# A nanobody against a Bacillaceae diphthamide synthase domain-containing protein

Target sequence: MNKRYALSWSGGKDCTMVLHLLKAQGVDVACLVTTVPIETGRTFGHDEKMDLIDAQSKSLGIPVHFIQCRYDHYTEDFIHDLKKLKDEFALDGIAYGDIYLDGHFEWGERTAEAAGIEAVFPLKGKQAESAAMLDRFIETGYKALIIRVRRDKMDPKFLGRKLDESFAEDAAKTDCCPMGENGEFHTFVYDGPLFSEPINIEPGEVIESEASFRLDISLSIPAR

Starting nanobody, numbered sequentially: DVQLVESGGGLVQPGGSLRLSCAASGDTFHIYLMGWYRQAPGKQRELVATINIDGETFYADSVKGRFTISRDNAKNTVYLQMNSLRPEDTAVYYCNAGDGSGGRLVFQYWGQGTLVTVSS

Predicted structure:
């Protein structure tokens, strides 16, 4: 009997790589799980619009559940919905895209235990392996766009670049984690082997803040 | 592994101003969201204002136009400028910080609180 998993879904490269690995192992990824703070209506940490995540869900053929969460009750709201999803999808576990931050593993294990399912971390590894992990992701053929960079870590010229070998070379000249595990950059995946069709995205304006630069992306209407 | 130290509370007359500060120390690299909550005697704790690492702010309706949250990322410090204070603003004000790396709010940290009393 194949295990049935939810997958924590940010729309970026890490969760896409997790999906890729799980599918290759014959695991049934029954649903994607995305948190949306009630306060903003955009995905947490990546500031993605919900319709972009819906587009990924449709192209991947995997339903997404949006957890409406409150900042001050975030973990409680997450566990609440995860219990409902366990019953709805007959889940054995939840997969997370965390790589090497111990507090994240502890949180993931605690939330899964509270919901009565297991936690798995398919990307778990050492910080020193992050460059090789980025190379492996690039080799898979998924197409991703850089949509956010930390001002203190990366130049805004990286925004809108494809996550390819040229990016990996340039990023290696910085002091960033090659996989951005410390929030140095965020990506949006719009195409690749598991996608039934590419997601047509239109880059918008660059939004500058004291801490970061963000490329505001949206779904585009195909040219006539 | 993150400590929050509030300061700036005190006694002030109606219509007066106070500025609260909250300094974060420790493993602060991953702190995405900071904010202020308050708890008046006999009431539940309520959100006052938040600011994320991008400088985007949110305010409770009861304080809009009177309070301003700001952030100094270099010092890992958040400020709450409170103007036109009213007796109903009397509360213990708590700083909150959330670790948001990995696309989730993994940890939340709370300060010990600072008392603001607005009375004549």
């Amino acid at each position: 009997m194949n295990k049935r998993y939810a997958l924590s879904w940010s729309g970026g490269k890490d969760c896409t790589m997790v999906l890729h690995l799980l599918k290759a192992q014959g695991v049934d990824v029954a649903c994607l799980v995305t948190t949306v703070p009630i306060e903003t209506g955009r995905t947490f940490g990546h500031d993605e619009k919900m319709d972009l995540i819906d587009a990924q869900s449709k192209s991947l053929g995997i339903p997404v559940h949006f957890i409406q969460c409150r900042y001050d009750h975030y973990t409680e709201d997450f566990i609440h919905d995860l219990k409902k999803l366990k019953d709805e999808f007959a889940l054995d576990g939840i997969a997370y895209g965390d790589i090497y931050l111990d507090g994240h593993f502890e949180w993931g294990e605690r939330t899964a235990e509270a919901a009565g399912i297991e936690a798995v971390f398919p990307l778990k590894g050492k910080q020193a392996e992050s460059a090789a992990m980025l190379d492996r992701f690039i080799e898979t053929g998924y197409k991703a766009l850089i949509i956010r960079v930390r001002r203190d870590k990366m130049d805004p010229k990286f925004l809108g670049r494809k996550l390819d070998e040229s990016f990996a070379e340039d990023a290696a000249k910085t002091d960033c984690c090659p996989m951005g595990e410390n929030g140095e950059f965020h990506t949006f995946v719009y195409d690749g082997p598991l996608f039934s069709e590419p997601i047509n995205i239109e880059p918008g304006e660059v939004i500058e803040s004291e801490a970061s630069f963000r490329l505001d992306i949206s779904l585009s209407i195909p040219a006539r | 592994d993150v400590q929050l130290v509030e300061s700036g509370g005190g006694l002030v007359q109606p219509g007066g101003s106070l500025r609260l500060s909250c300094a974060a120390s420790g493993d602060t690299f991953h702190i995405y969201l900071m904010g202020w909550y308050r708890q008046a005697p006999g009431k539940q704790r309520e959100l006052v204002a938040t600011i994320n690492i991008d400088g985007e702010t949110f305010y409770a309706d009861s304080v809009k136009g009177r309070f301003t949250i700001s952030r100094d990322n270099a010092k890992n410090t958040v400020y709450l400028q409170m103007n036109s204070l009213r007796p109903e603003d009397t509360a213990v004000y708590y700083c909150n910080a959330g670790d948001g790396s990995g696309g989730r709010l993994v940890f939340q940290y709370w300060g010990q609180g600072t008392l603001v009393t607005v009375s004549s």

The structures and binding effects described here were predicted by computation, not measured.

## H30S/Q108I

In the H30S/Q108I variant, predicted binding was about as strong as in the starting nanobody, which remained the parent. Binder H30 had rested against target L101 and N182, whereas serine found no steady partner. Binder Q108 gave up a hydrogen bond to the target's Y71 backbone, and isoleucine only grazed Y71 and Y74. Neither original side chain appeared essential.

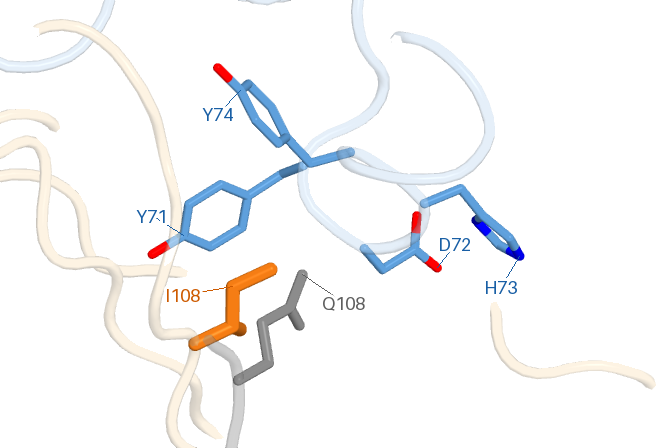
Q108I near target Y71, D72 and Y74, with the old side chain gray, the new one orange and target residues blue. Each close-up shows one of several predicted models, with close polar atoms joined by dashes; the description keeps to bonds found in a majority of the models.

## R104A/L105Q

The binder was modified through R104A/L105Q, and its predicted affinity fell. In the parent's CDR3 loop, R104 formed a salt bridge with target D98 and lay against Y74, Y96 and W107, while binder L105 nestled among target F44, Y71 and Y74. The variant could not be placed reliably, so the loss of charge pairing and nonpolar contact was only an inferred cause.

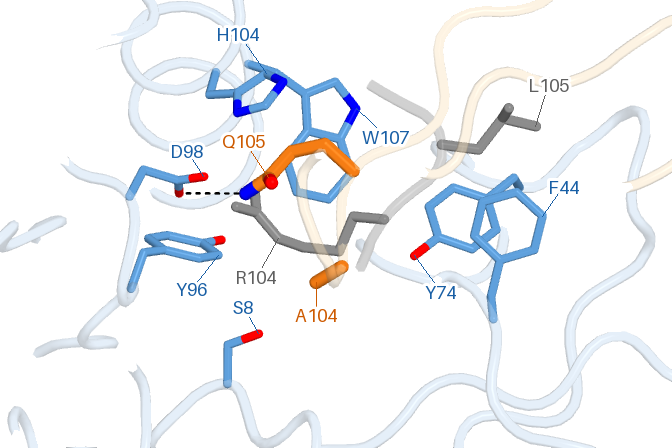
R104A/L105Q with target F44, Y74, Y96, D98 and W107.

## G102N/V106P

Modelled binding under G102N/V106P was preserved, and the parent was kept. Binder N102 added a hydrogen bond to target D98. Proline at binder position 106 retained the contact and backbone hydrogen bond with target W107 but lost valine's contact with H104. Gain and loss may have cancelled.

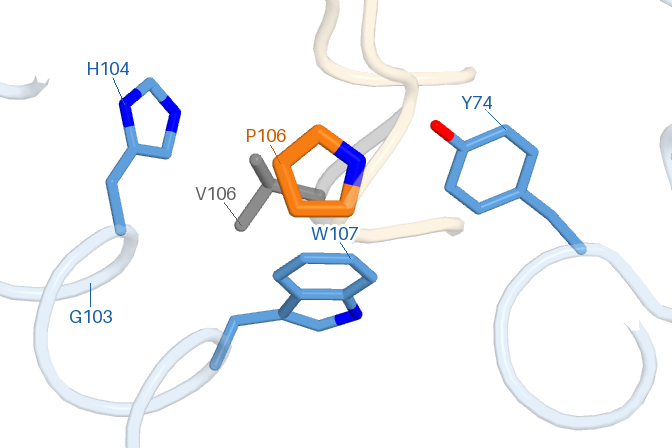
V106P beside target H104 and W107.

## F58V/G100V

The F58V/G100V variant, set against the parent, was a stronger predicted binder and replaced it. Binder F58 had only brushed target E39, and binder G100 had only brushed target F44; each valine now settled against the respective partner. Binder S101 also gained a hydrogen bond to target D98 and contact with H104. Covering an aromatic ring with a nonpolar side chain plausibly helped, although neither swap was tested alone.

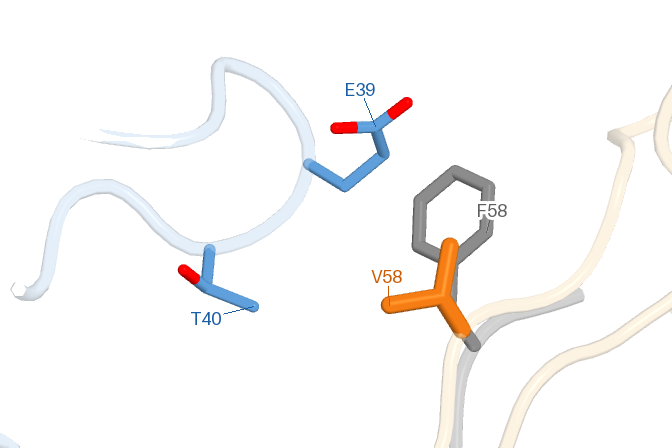
F58V beside target E39 and T40.

## G55V/V106E

Placed in the new parent, G55V/V106E was predicted to be highly unfavorable to binding. Binder residue 106 still touched target H104 and W107, but glutamate brought a negative charge near target D98, making repulsion a likely cause. Binder position 55 had no lasting target contact before or after, though replacing its glycine could have strained the loop.

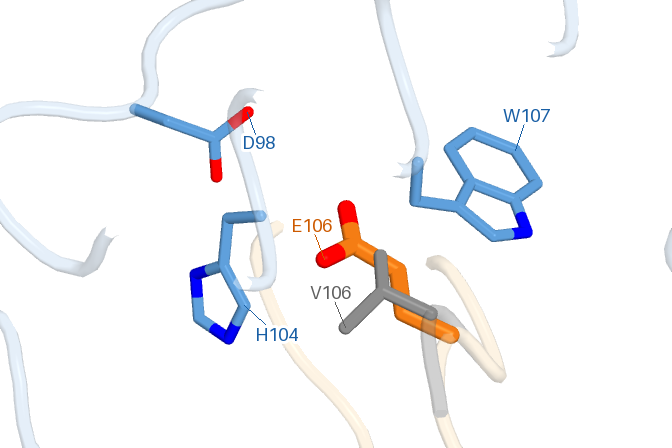
V106E with target D98, H104 and W107.

## V100S/V106P

The computed effect of V100S/V106P on binding, judged against the parent, was a reduction. Binder S100 lost valine's contact with target F44 and merely skimmed G45 and H104. Binder P106 met target Y74 and W107 in place of H104 and W107. Since an earlier design had tolerated this proline, suspicion fell mainly on the loss of V100.

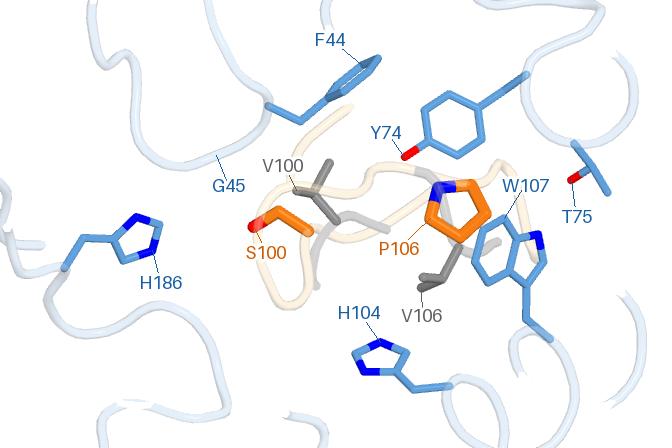
V100S/V106P with target F44, G45, Y74, H104 and W107.

## V58N/L105S

In the V58N/L105S variant, the predicted bond with the target was far weaker than in the parent. The partners were unchanged: binder residue 58 still met target E39, and binder residue 105 still met target F44 and Y74, keeping its backbone hydrogen bond to Y74. The contacts therefore did not explain the drop, though small, polar serine would be expected to cover aromatic rings less well than leucine.

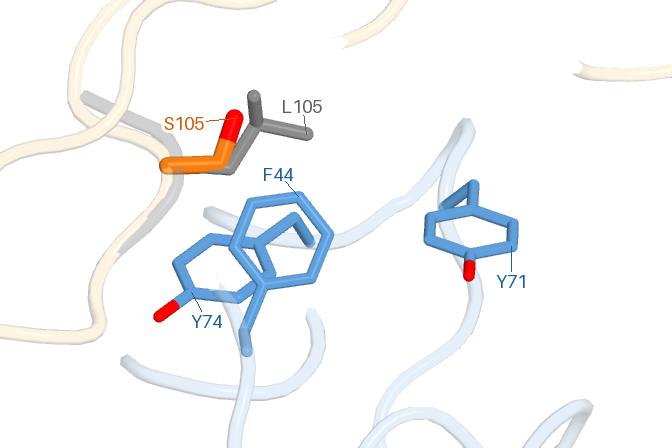
L105S among target F44, Y71 and Y74.

## G55H/V106W

With G55H/V106W, the binder's predicted affinity fell sharply. No dependable model of the complex emerged. Tryptophan may have been too bulky for the space binder V106 had filled beside target H104 and W107. However, this design also removed binder G55, as G55V/V106E had, so losing that glycine could have contributed to both results.

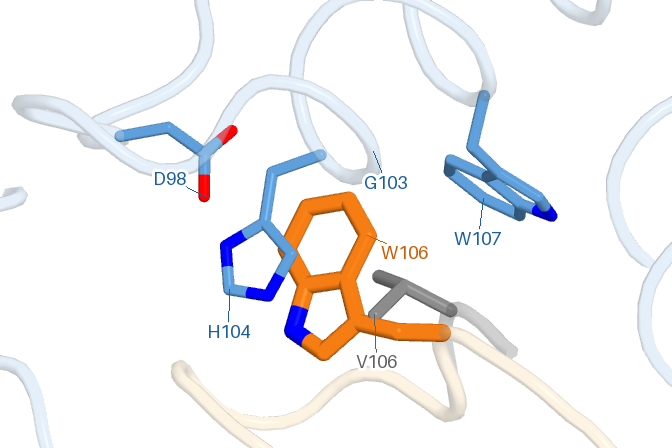
V106W with target D98, G103, H104 and W107.

## H30S/V106L

Predicted binding under H30S/V106L was improved, and this design became the parent. Binder L106 kept valine's partners, target H104 and W107, while binder residue 30 left target N182 and only grazed A211. Elsewhere, binder D54 gained a salt bridge with target R214, and binder I53 and N73 reached target S212 and E210, respectively. Binder F29 lost target N182, and binder S101 loosened from target D98 and H104.

H30S had appeared earlier in a neutral design, which hinted that leucine's extra nonpolar reach was responsible without isolating it.

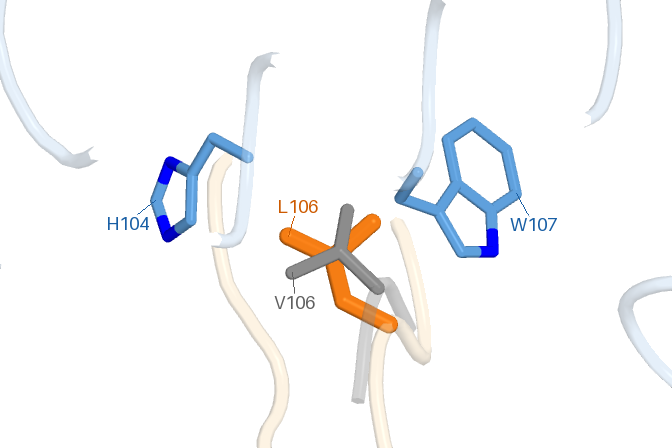
V106L beside target H104 and W107.

## G103I/F107L

The G103I/F107L variant was modelled as a far weaker binder than the new parent. At binder position 103, glycine's backbone hydrogen bond to target T35 gave way to isoleucine contacts with S10 and H46. Binder F107 had leaned on the target's own G103, in a helix, whereas leucine found no steady partner. Either a distorted loop or the missing ring could have accounted for the decline.

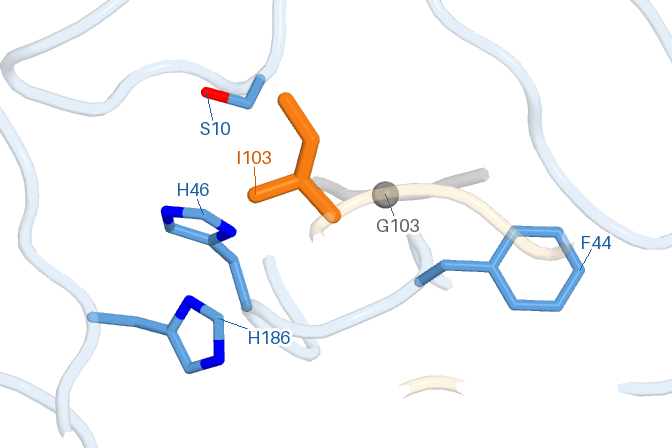
Binder swap G103I with target S10, F44, H46 and H186.

## R104L/L105D

In the predictions, R104L/L105D seemed strongly unfavorable to binding when placed in the parent. The variant's position on the target was uncertain. Leucine could not reproduce the salt bridge from binder R104 to target D98, and aspartate would put a charge where binder L105 had lain among target F44, Y71 and Y74. Both swaps probably mismatched their surroundings.

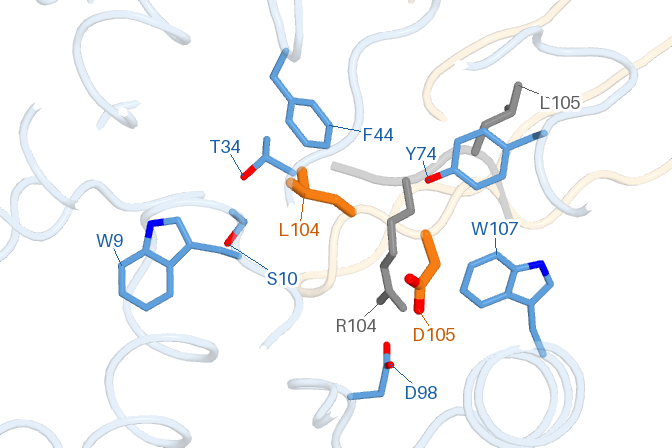
R104L/L105D with target F44, Y74, D98 and W107.

## S101T/L105R

The predicted effect of S101T/L105R, judged against the parent, was a large reduction in binding. The complex could not be modelled with confidence. Binder S101 had made only glancing contact with target H104, so the likelier cause was replacing binder L105 with a long, charged side chain amid the target's aromatic rings.

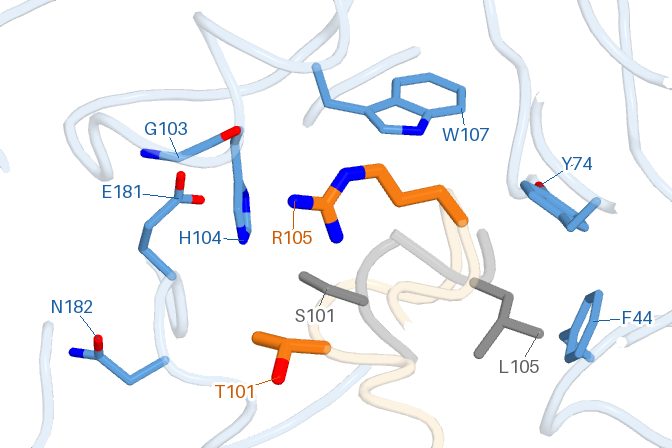
S101T/L105R laid onto the parent's pose, with target F44, Y74, H104 and W107.

## G102S/R104Y

In the G102S/R104Y variant, computed binding was much weaker than in the parent. No reliable bound arrangement was found. Binder G102 had scarcely reached target S10, whereas binder R104 had engaged target Y74, W107 and D98. Like alanine and leucine before it, tyrosine lacked the positive charge to pair with D98, a plausible common cause, although each came with a second swap.

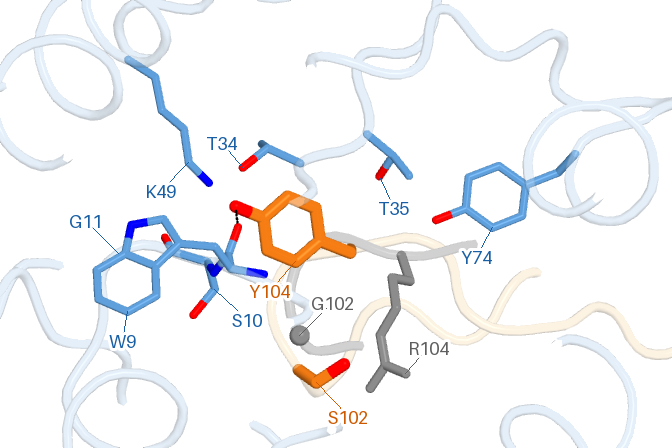
G102S/R104Y with target W9, S10, T35 and Y74.

## I31Q/S101G

The binder was altered through I31Q/S101G, and its predicted affinity held steady, leaving the parent in place. Binder Q31 lay against target R150 as isoleucine had, and binder residue 101 stayed at the fringe of target H104. Binder D54 gained a hydrogen bond to target S209, while binder I53 lost target A211 and S212, perhaps an even trade.

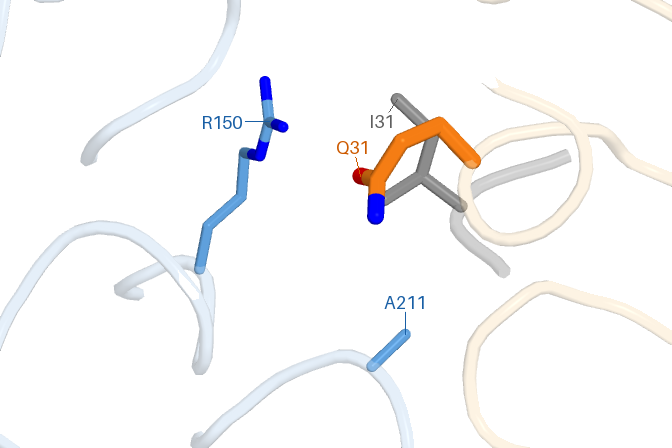
I31Q near target R150 and A211.

## D54Y/L106F

Modelled binding under D54Y/L106F was severely impaired relative to the parent. Binder D54 had formed salt bridges with target R148 and R214 and a hydrogen bond to S212. Tyrosine touched target R148, R150, H186 and S212 and made backbone hydrogen bonds, but offered no countercharge to the arginines. Binder F106 kept target H104 and W107 and also pressed against D98. Lost charge pairing, crowding or both may have outweighed the added contacts.

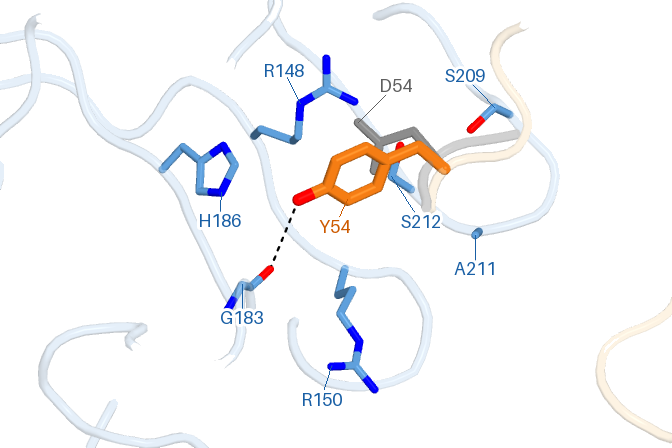
D54Y with target R148, R150, H186 and S212, the old binder laid onto the new pose.

## F29V/I31K

The F29V/I31K variant, set against the parent, was a far stronger predicted binder and was carried forward. Neither new side chain held a steady target contact, and binder residue 31 lost its contact with target R150. Elsewhere, binder L33 gained target F44, and binder D54 gained contact with target S209 and a backbone-to-backbone hydrogen bond with E210. Binder I53 and N73 lost hydrogen bonds to target S209 and E210, respectively. The swapped residues' contacts did not explain the gain; a reshaped CDR1 loop may have let its neighbors seat differently.

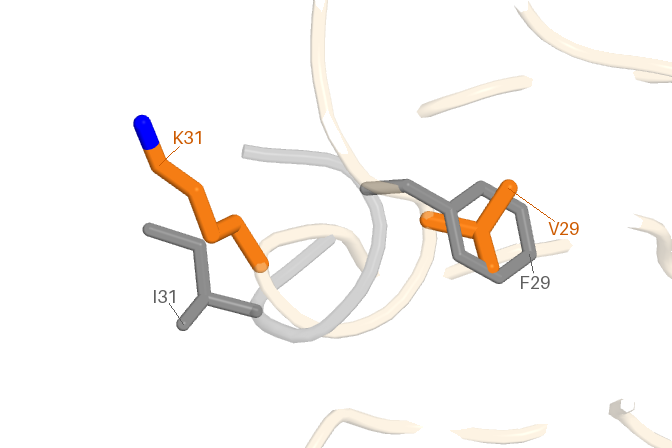
F29V/I31K, the old binder laid onto the new pose, with no target residue near enough to draw.

## The resulting nanobody

The best design combined F29V/H30S/I31K/F58V/G100V/V106L. It was predicted to bind far better than the starting nanobody, through a confidently modelled interface.

Final sequence: DVQLVESGGGLVQPGGSLRLSCAASGDTVSKYLMGWYRQAPGKQRELVATINIDGETVYADSVKGRFTISRDNAKNTVYLQMNSLRPEDTAVYYCNAGDVSGGRLLFQYWGQGTLVTVSS

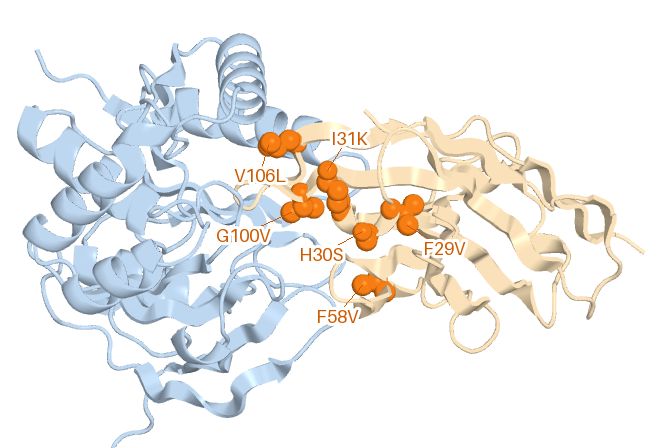
The final complex, with the target pale blue, the binder pale orange and side chains that differ from the start as orange spheres.

## What the predictions favor

The predictions favored a CDR3 that met the target's aromatic residues with moderately sized nonpolar side chains: binder V100 on target F44, binder L105 among target F44, Y71 and Y74, and binder L106 against target H104 and W107. Complementary charges accompanied them, with binder R104 paired to target D98 and binder D54 to target R148. In the final model, framework residues R45 and R71 added salt bridges to target D72 and E210, though neither was varied. Binder positions 29 to 31 did not need steady target contacts.

Because swaps came in pairs, the cautions remain inferences. The predictions argued against removing the charge at binder position 104 or 54, placing polar or charged residues at 105, returning to a tiny side chain at 100, or putting an acid or a large aromatic ring at 106. They also favored leaving binder G55, G103 and F107 intact.